Scientist: The target is bacterial 6,7-dimethyl-8-ribityllumazine synthase: MSLLPTRISILAAEFNKSIIDTMISEAQKTAREAGITDIRVIKVAGCYEIPLIAELELSQSDTGIVVALGYIERGETLHGEVMGNVVHQALVQLQLKHRKPVGIGIIGPGATEEQAQARKVDYAQAAVRASLKNWSLLQGSQKKS

The starting minibinder is: SLEELLELYEGFLAKYERRLAAVPNDDDTEEHMGKNFNRADYQYIVGKIEEIIELIEDAIAAQ

Here is the predicted structure of the unmutated complex.
Amino acid sequence: MSLLPTRISILAAEFNKSIIDTMISEAQKTAREAGITDIRVIKVAGCYEIPLIAELELSQSDTGIVVALGYIERGETLHGEVMGNVVHQALVQLQLKHRKPVGIGIIGPGATEEQAQARKVDYAQAAVRASLKNWSLLQGSQKKS
Amino acid sequence: SLEELLELYEGFLAKYERRLAAVPNDDDTEEHMGKNFNRADYQYIVGKIEEIIELIEDAIAAQ
């Protein structure tokens, strides 16, 4: 009996290609090290697009986990703060509605590029590891019924 | 479901349309999330949310 999901779908908002490519690679590596062999990578234009694609992926029976990766930089406007708020709320709702983990590895809002470079590896790894821990907890709950 | 996601984004849209209405002139500002937002800020946010709603509606139609 396996306590691992069949597939992890990594959704990456493609802003700042250098940072996001590193985050994708670290998320893939972390998932493979945990024993996941079916890993999907989907690149989207920005963080606002993540929840729609996450809904479509979570609706597939084989998709056990979504991991959302992104970087919302510190800018001169407050647009990033609103985007971060909207996207986080939507992703939490998707996790609850589908009863499947959504790992959130979105740096910011309000992070400088220097801060994002420092955080990119840890955020990607933590998003995957937290989602796998939650998957295990959900499977344990089902078995005690 | 796509329909539940649409409802959530429609709630976001309604929220930011109300905030846009509170700043009817380009020079107006409103405190939101502890910071000052102007009309251009809210117009941008409404536009982004509308773009996503359109994508969700297209996805529902394609089911």

Colleague: Every structure here, and every gain, loss or tie, is computed rather than measured.

Scientist: What does Tyr44Glu/Ile45Glu do in the binder's second helix?

Colleague: It comes out behind in the prediction. Glu44 loses the tyrosine's packing against target His79. Glu45 keeps the contact with target Val82 and adds hydrogen bonds to target Tyr48 and His79, but these may not repay the cost of partly burying a charge.

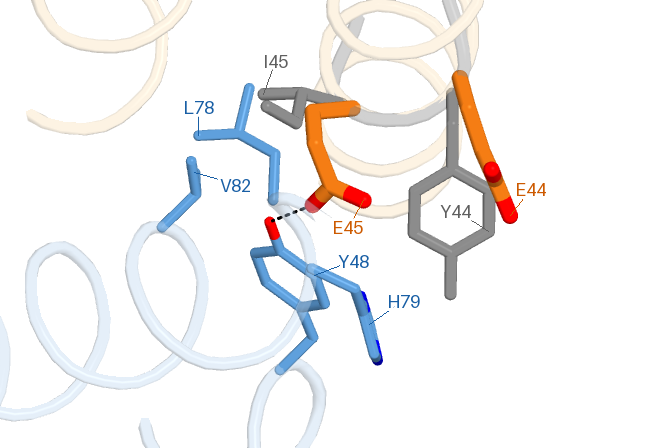
Tyr44Glu/Ile45Glu, with old side chains gray, new ones orange, and target Tyr48, Leu78, His79 and Val82 blue. Throughout, dashed lines are the polar contacts of just the one model drawn; some don't hold up in repeat predictions, and the text doesn't count them.

Scientist: Back on the starting design, what about Leu5Gln/Asn36Gln/Ile49Lys?

Colleague: The calculation strongly disfavors it, and finds no reliable placement for the binder. Leu5, in the first helix, had rested on target Pro51 and Leu52, while the other two only grazed the target. Making that hydrophobic contact polar is a plausible cause, though it isn't isolated.

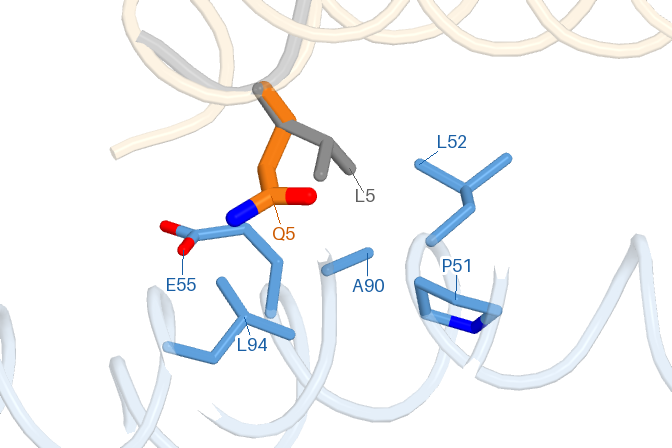
Leu5Gln, overlaid on the earlier pose, near target Pro51, Leu52 and Leu94.

Scientist: And Phe12Leu/Lys35Arg/Tyr44His?

Colleague: Far inferior by the score, again without a trustworthy pose. The step alters three contacts at once: Phe12 against target Val86 and Gln89, Lys35's salt bridge to target Glu81, and Tyr44 against target His79. Shrinking two aromatic side chains may cost too much packing.

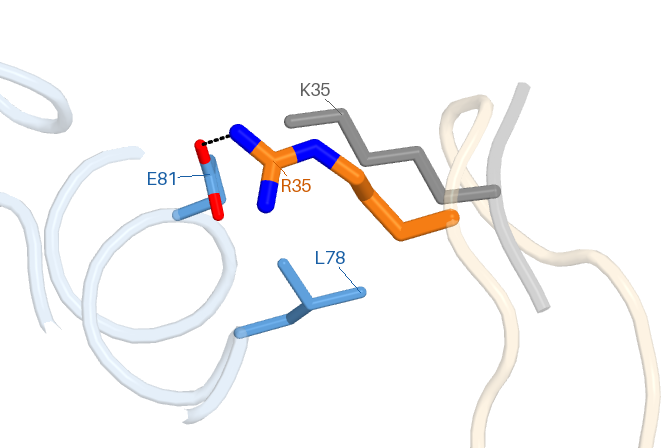
Lys35Arg beside target Leu78 and Glu81.

Scientist: How does Leu8Tyr fare in the first helix?

Colleague: The modelled interface deteriorates. Leucine lies against target Ala90 and Gln93. Tyrosine trades Gln93 for Gln89 and hydrogen-bonds to the target backbone at Val86 and Ala90. Even with those bonds, the ring seems to suit this helical surface less well.

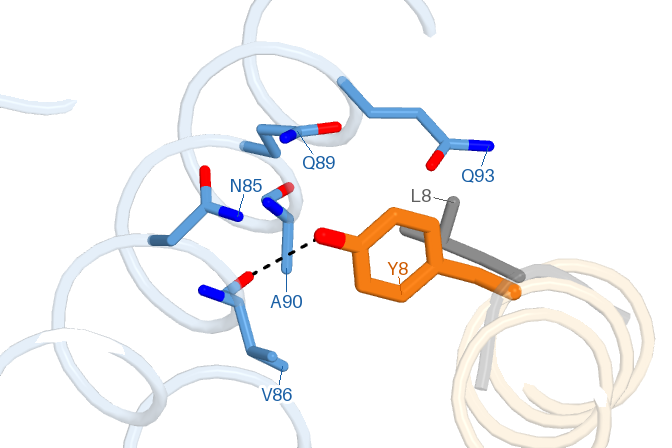
Leu8Tyr among target Val86, Gln89, Ala90 and Gln93.

Scientist: What about Ile49Leu in the second helix?

Colleague: It comes out ahead in the prediction and becomes the baseline for further mutations. Isoleucine just brushes target Tyr48, and leucine brushes Val86 as well. Such light contacts explain little, although leucine's greater preference for helices could contribute.

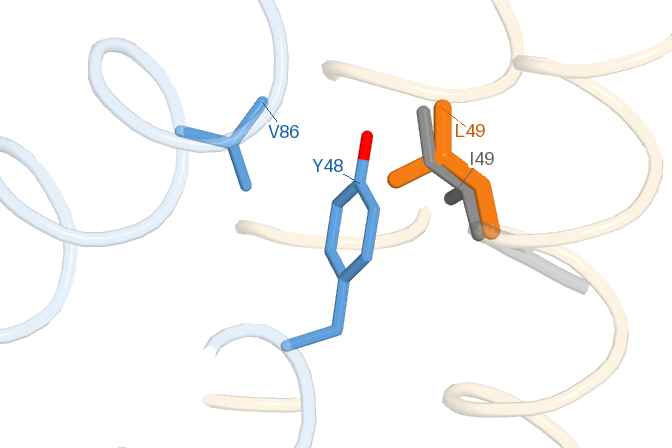
Ile49Leu near target Tyr48 and Val86.

Scientist: What happens with Lys35Leu/Ile56Met on top of that?

Colleague: It falls far behind in the prediction, and the binding pose becomes uncertain. Leucine cannot form the salt bridge from the binder's strand to target Glu81, and flexible methionine replaces an isoleucine that sat against target Leu52. Either could matter.

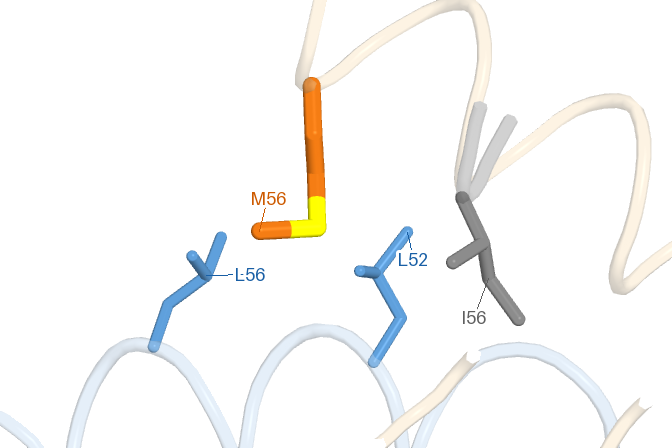
Ile56Met, overlaid on the earlier pose, beside target Leu52 and Leu56.

Scientist: And Leu8Gln/Tyr16Leu, both in the first helix?

Colleague: The modelled interface deteriorates sharply. Gln8 still meets target Ala90 and adds a hydrogen bond to the backbone of target Gln89, but Leu16 loses the tyrosine's contact with target Val82. Shorter reach at one position and less hydrophobic surface at the other may both hurt.

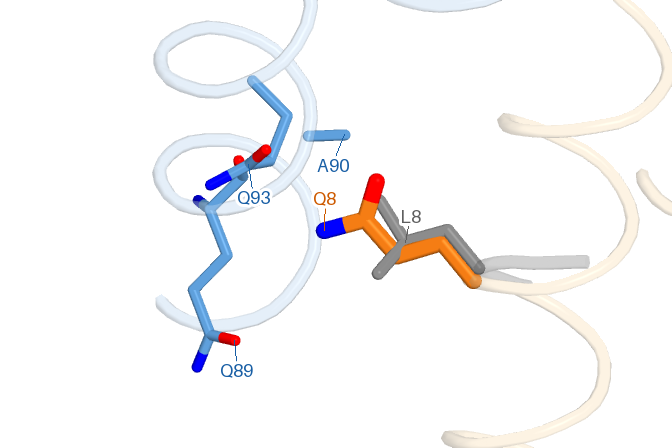
Leu8Gln with target Gln89, Ala90 and Gln93.

Scientist: Where does Tyr16Met/Lys35Met/Tyr44Gln land?

Colleague: It is far inferior to the baseline by the score. Met16 only skims target Val82, and Met35 touches target Glu81 with no charge to pair with it. Gln44 gains a hydrogen bond to target His79, apparently too little to offset the lost rings and salt bridge.

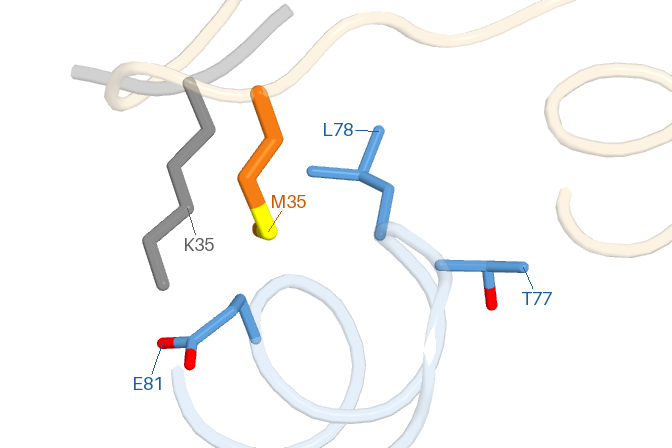
Lys35Met near target Thr77, Leu78 and Glu81.

Scientist: What does Leu5Tyr/Asp41Glu do?

Colleague: It is heavily disfavored by the calculation, leaving no dependable pose to inspect. Tyrosine may be too bulky for leucine's place on target Pro51 and Leu52. The longer glutamate could also upset the hydrogen bond that Asp41 made to target His79.

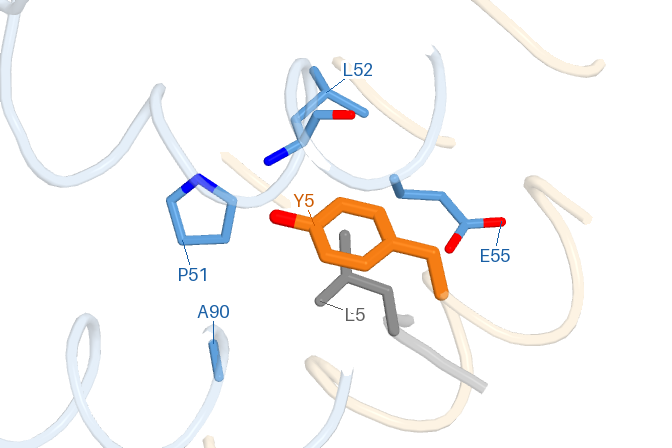
Leu5Tyr beside target Pro51, Leu52, Glu55 and Ala90.

Scientist: And Ser1Lys/Glu4Asp at the binder's N terminus?

Colleague: That step is about level in the prediction, so the baseline stays. Residue 1 hydrogen-bonds to target Glu55 through its backbone, which lysine preserves. Asp4 loses some packing but keeps the salt bridge to target Lys97, so the main chemistry appears unchanged.

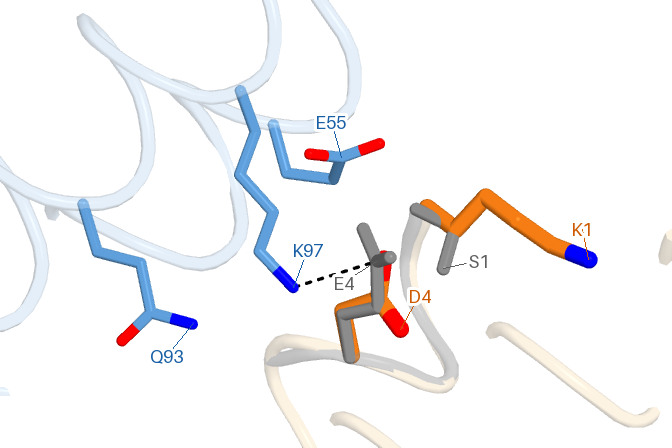
Ser1Lys/Glu4Asp with target Glu55, Gln93 and Lys97.

Scientist: How about Tyr9Phe/Asn36Glu/Ile45Ala?

Colleague: The modelled interface improves, and all three mutations join the baseline. Phe9 gives up a hydrogen bond to the backbone of target Tyr48, but stays on target Pro51 and Val86 and adds Ala90, a nonpolar setting that should suit it. Ala45 still reaches target Val82, and Glu36 remains at the fringe. Nearby, binder Asp41 shifts its hydrogen bond from target His79 to the backbone of Leu78. No single mutation can take the credit.

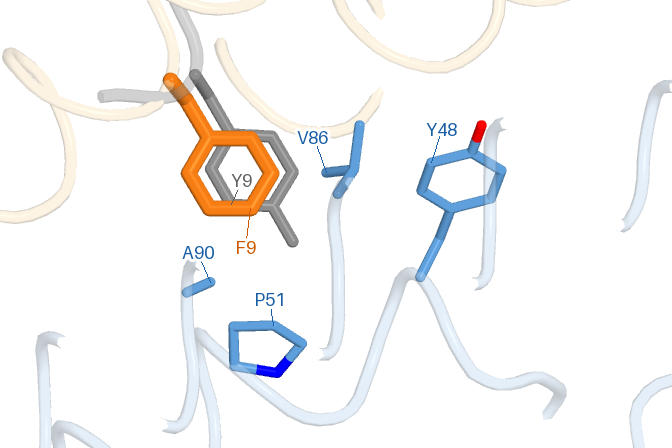
Tyr9Phe among target Tyr48, Pro51, Val86 and Ala90.

Scientist: From there, what does Lys15Glu/Thr29Ser give?

Colleague: It comes out far behind in the prediction. Lys15, in the first helix, only grazes target Asn85 and Gln89, and glutamate makes no lasting contact. Neither does loop residue 29, before or after. The contacts don't account for so large a drop.

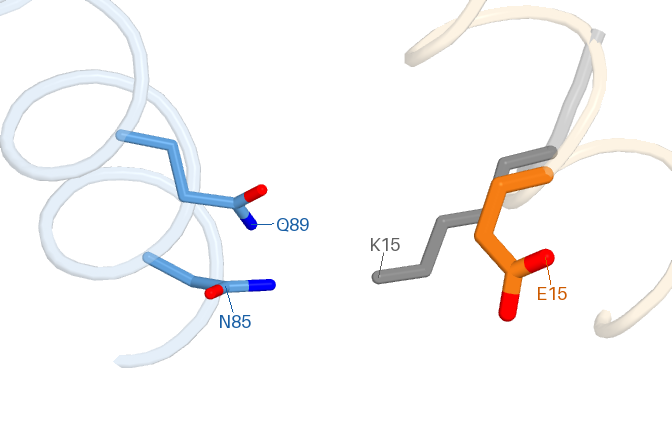
Lys15Glu near target Asn85 and Gln89.

Scientist: And Asn25Gly, in a binder loop?

Colleague: It roughly ties by the score and isn't kept. Neither residue has a stable contact with the target, which fits the lack of change.

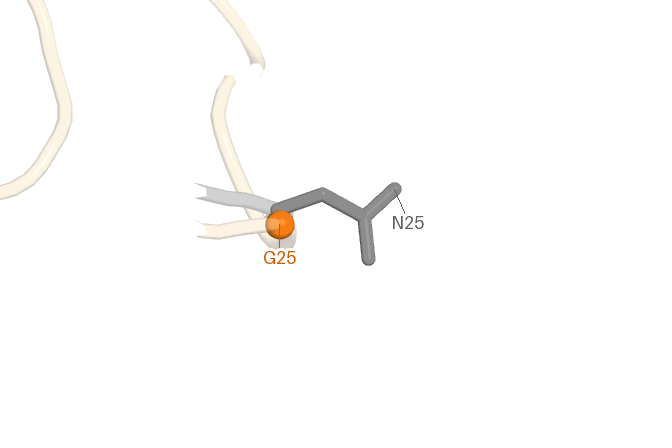
Asn25Gly, with no target residue close enough to draw.

Scientist: What about Leu2Met/Glu36Arg/Leu55Phe?

Colleague: The calculation strongly disfavors it. Met2 adds target Leu52 to its existing neighbors, Glu55 and Leu56, while Arg36 still only brushes target Leu78. Binder Phe55 loses a faint contact with target Leu52, and binder Phe37 comes off target Val82. That lost aromatic packing may matter, but it can't be traced to one mutation.

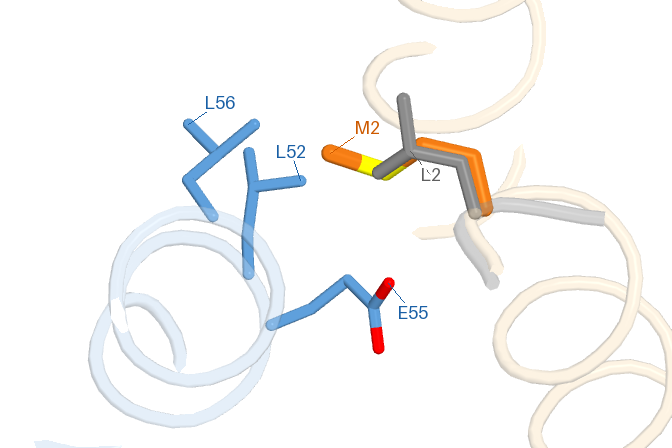
Leu2Met beside target Leu52, Glu55 and Leu56.

Scientist: How does Gly47Ser fare in the second helix?

Colleague: The modelled interface is essentially unchanged, and glycine stays. Neither residue steadily engages the target, so the added hydroxyl presumably has little to offer.

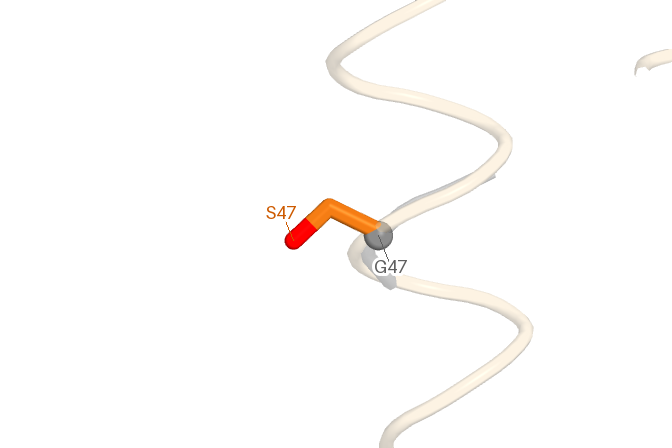
Gly47Ser, with no target residue within drawing range.

Scientist: And Lys35Val/Ile52Ala?

Colleague: It is much inferior by the score. Val35 keeps target Leu78 but loses both the packing and the salt bridge with Glu81. Ala52, in the second helix, scarcely reaches target Tyr48, where isoleucine made solid contact. Both replacements look too short for their partners.

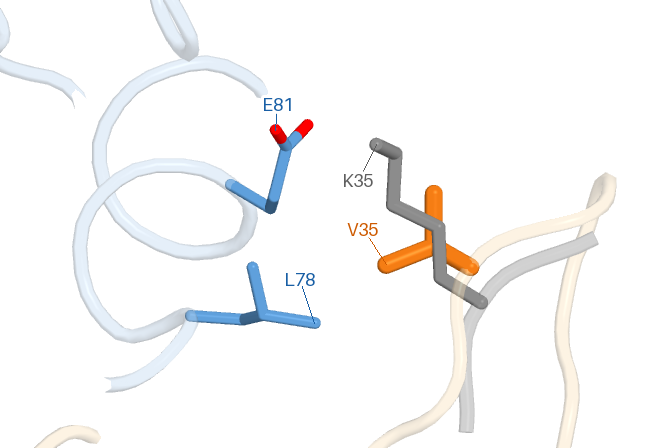
Lys35Val with target Leu78 and Glu81.

Scientist: What does Pro24Asp do in its loop?

Colleague: It comes out behind in the prediction. Neither residue has a steady target contact, yet binder Phe37 loses target Glu81, and binder Asp41 loses its bond to the backbone of target Leu78. Perhaps proline's rigidity helps position those residues from a distance.

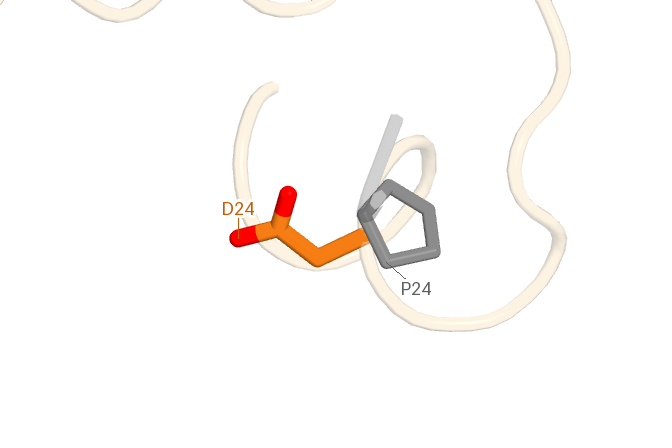
Pro24Asp, with no target residue near enough to show.

Scientist: And Tyr44Trp alone?

Colleague: The modelled interface deteriorates greatly. Tryptophan keeps the packing on target His79, adds a hydrogen bond to it, and reaches target Tyr48 and Val82. Those gains don't explain the outcome, though the larger ring may be awkward to accommodate.

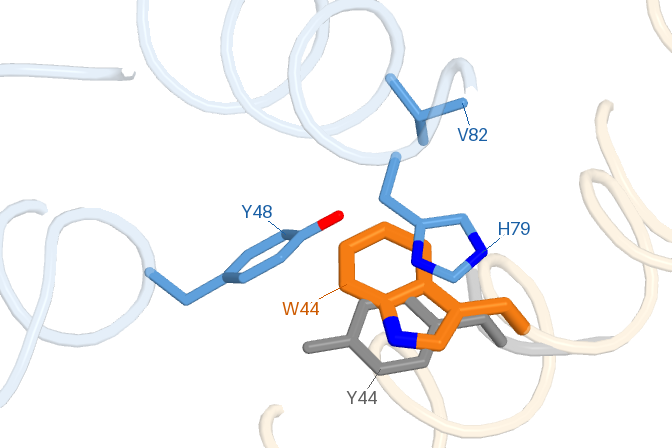
Tyr44Trp among target Tyr48, His79 and Val82.

Scientist: What about Ala40Glu/Leu49Ile in the second helix?

Colleague: It is favored by the calculation and becomes the baseline. Alanine hardly reaches target His79, whereas Glu40 lies against it and forms a hydrogen bond. Position 49 returns to isoleucine, loosening the contact that leucine by now has with target Val86. Since leucine was preferred earlier, Glu40 is the likelier contributor, but the step doesn't isolate it.

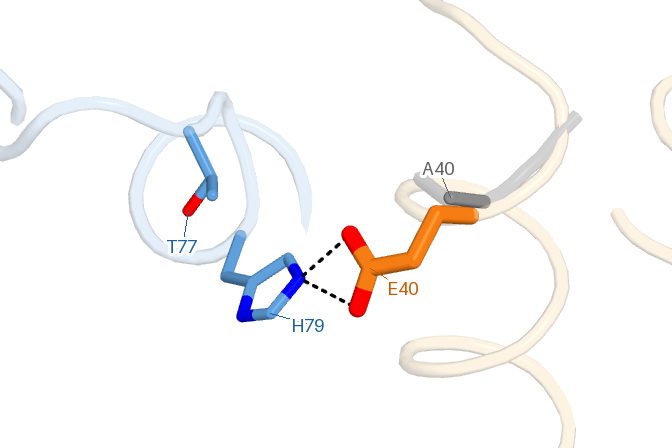
Ala40Glu beside target Thr77 and His79.

Scientist: Which design is best overall?

Colleague: The one carrying Tyr9Phe/Asn36Glu/Ala40Glu/Ile45Ala: SLEELLELFEGFLAKYERRLAAVPNDDDTEEHMGKEFNREDYQYAVGKIEEIIELIEDAIAAQ

It is far superior to the start by the score, and its interface is predicted with confidence.

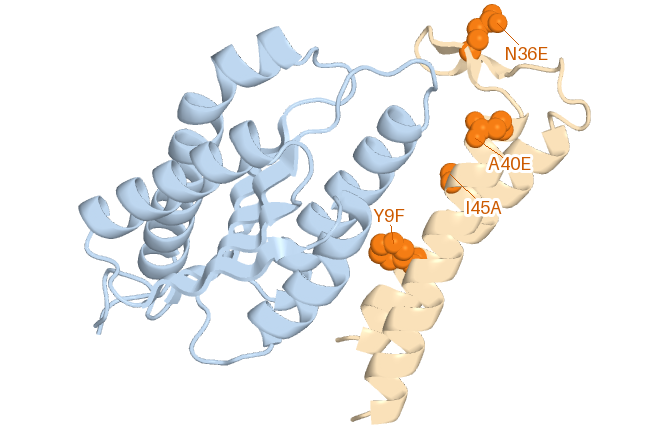
The final complex, with the target pale blue, the binder pale orange, and side chains that differ from the start as orange spheres.

Scientist: So what does this target want from a binder?

Colleague: The predictions favor a hydrophobic face on the first helix. Binder Leu2 and Leu5 cover target Pro51, Leu52, Glu55 and Leu56, while binder Leu8, Phe9, Phe12 and Tyr16 follow the target helix from Val82 to Gln93. On the strand, they favor a long, positive Lys35 beside target Glu81, although the final model shows packing there without the salt bridge, and an aromatic Phe37 over target Leu78 and Val82.

On the second helix, the favored design places acidic Glu40 and Asp41 to hydrogen-bond with target His79 and the Leu78 backbone. Tyr44 rests on that histidine, alanine suffices at 45 against target Val82, and Lys48 and Ile52 lean on target Tyr48.

The calculations argue against tyrosine at binder position 8, tryptophan at 44 and aspartate at 24. Every step replacing Leu5, Phe12, Tyr16, Lys35 or Ile52 also falls far behind, though always alongside other mutations. Extra hydrogen bonds are no guarantee of a predicted gain, especially when they come at the expense of hydrophobic packing.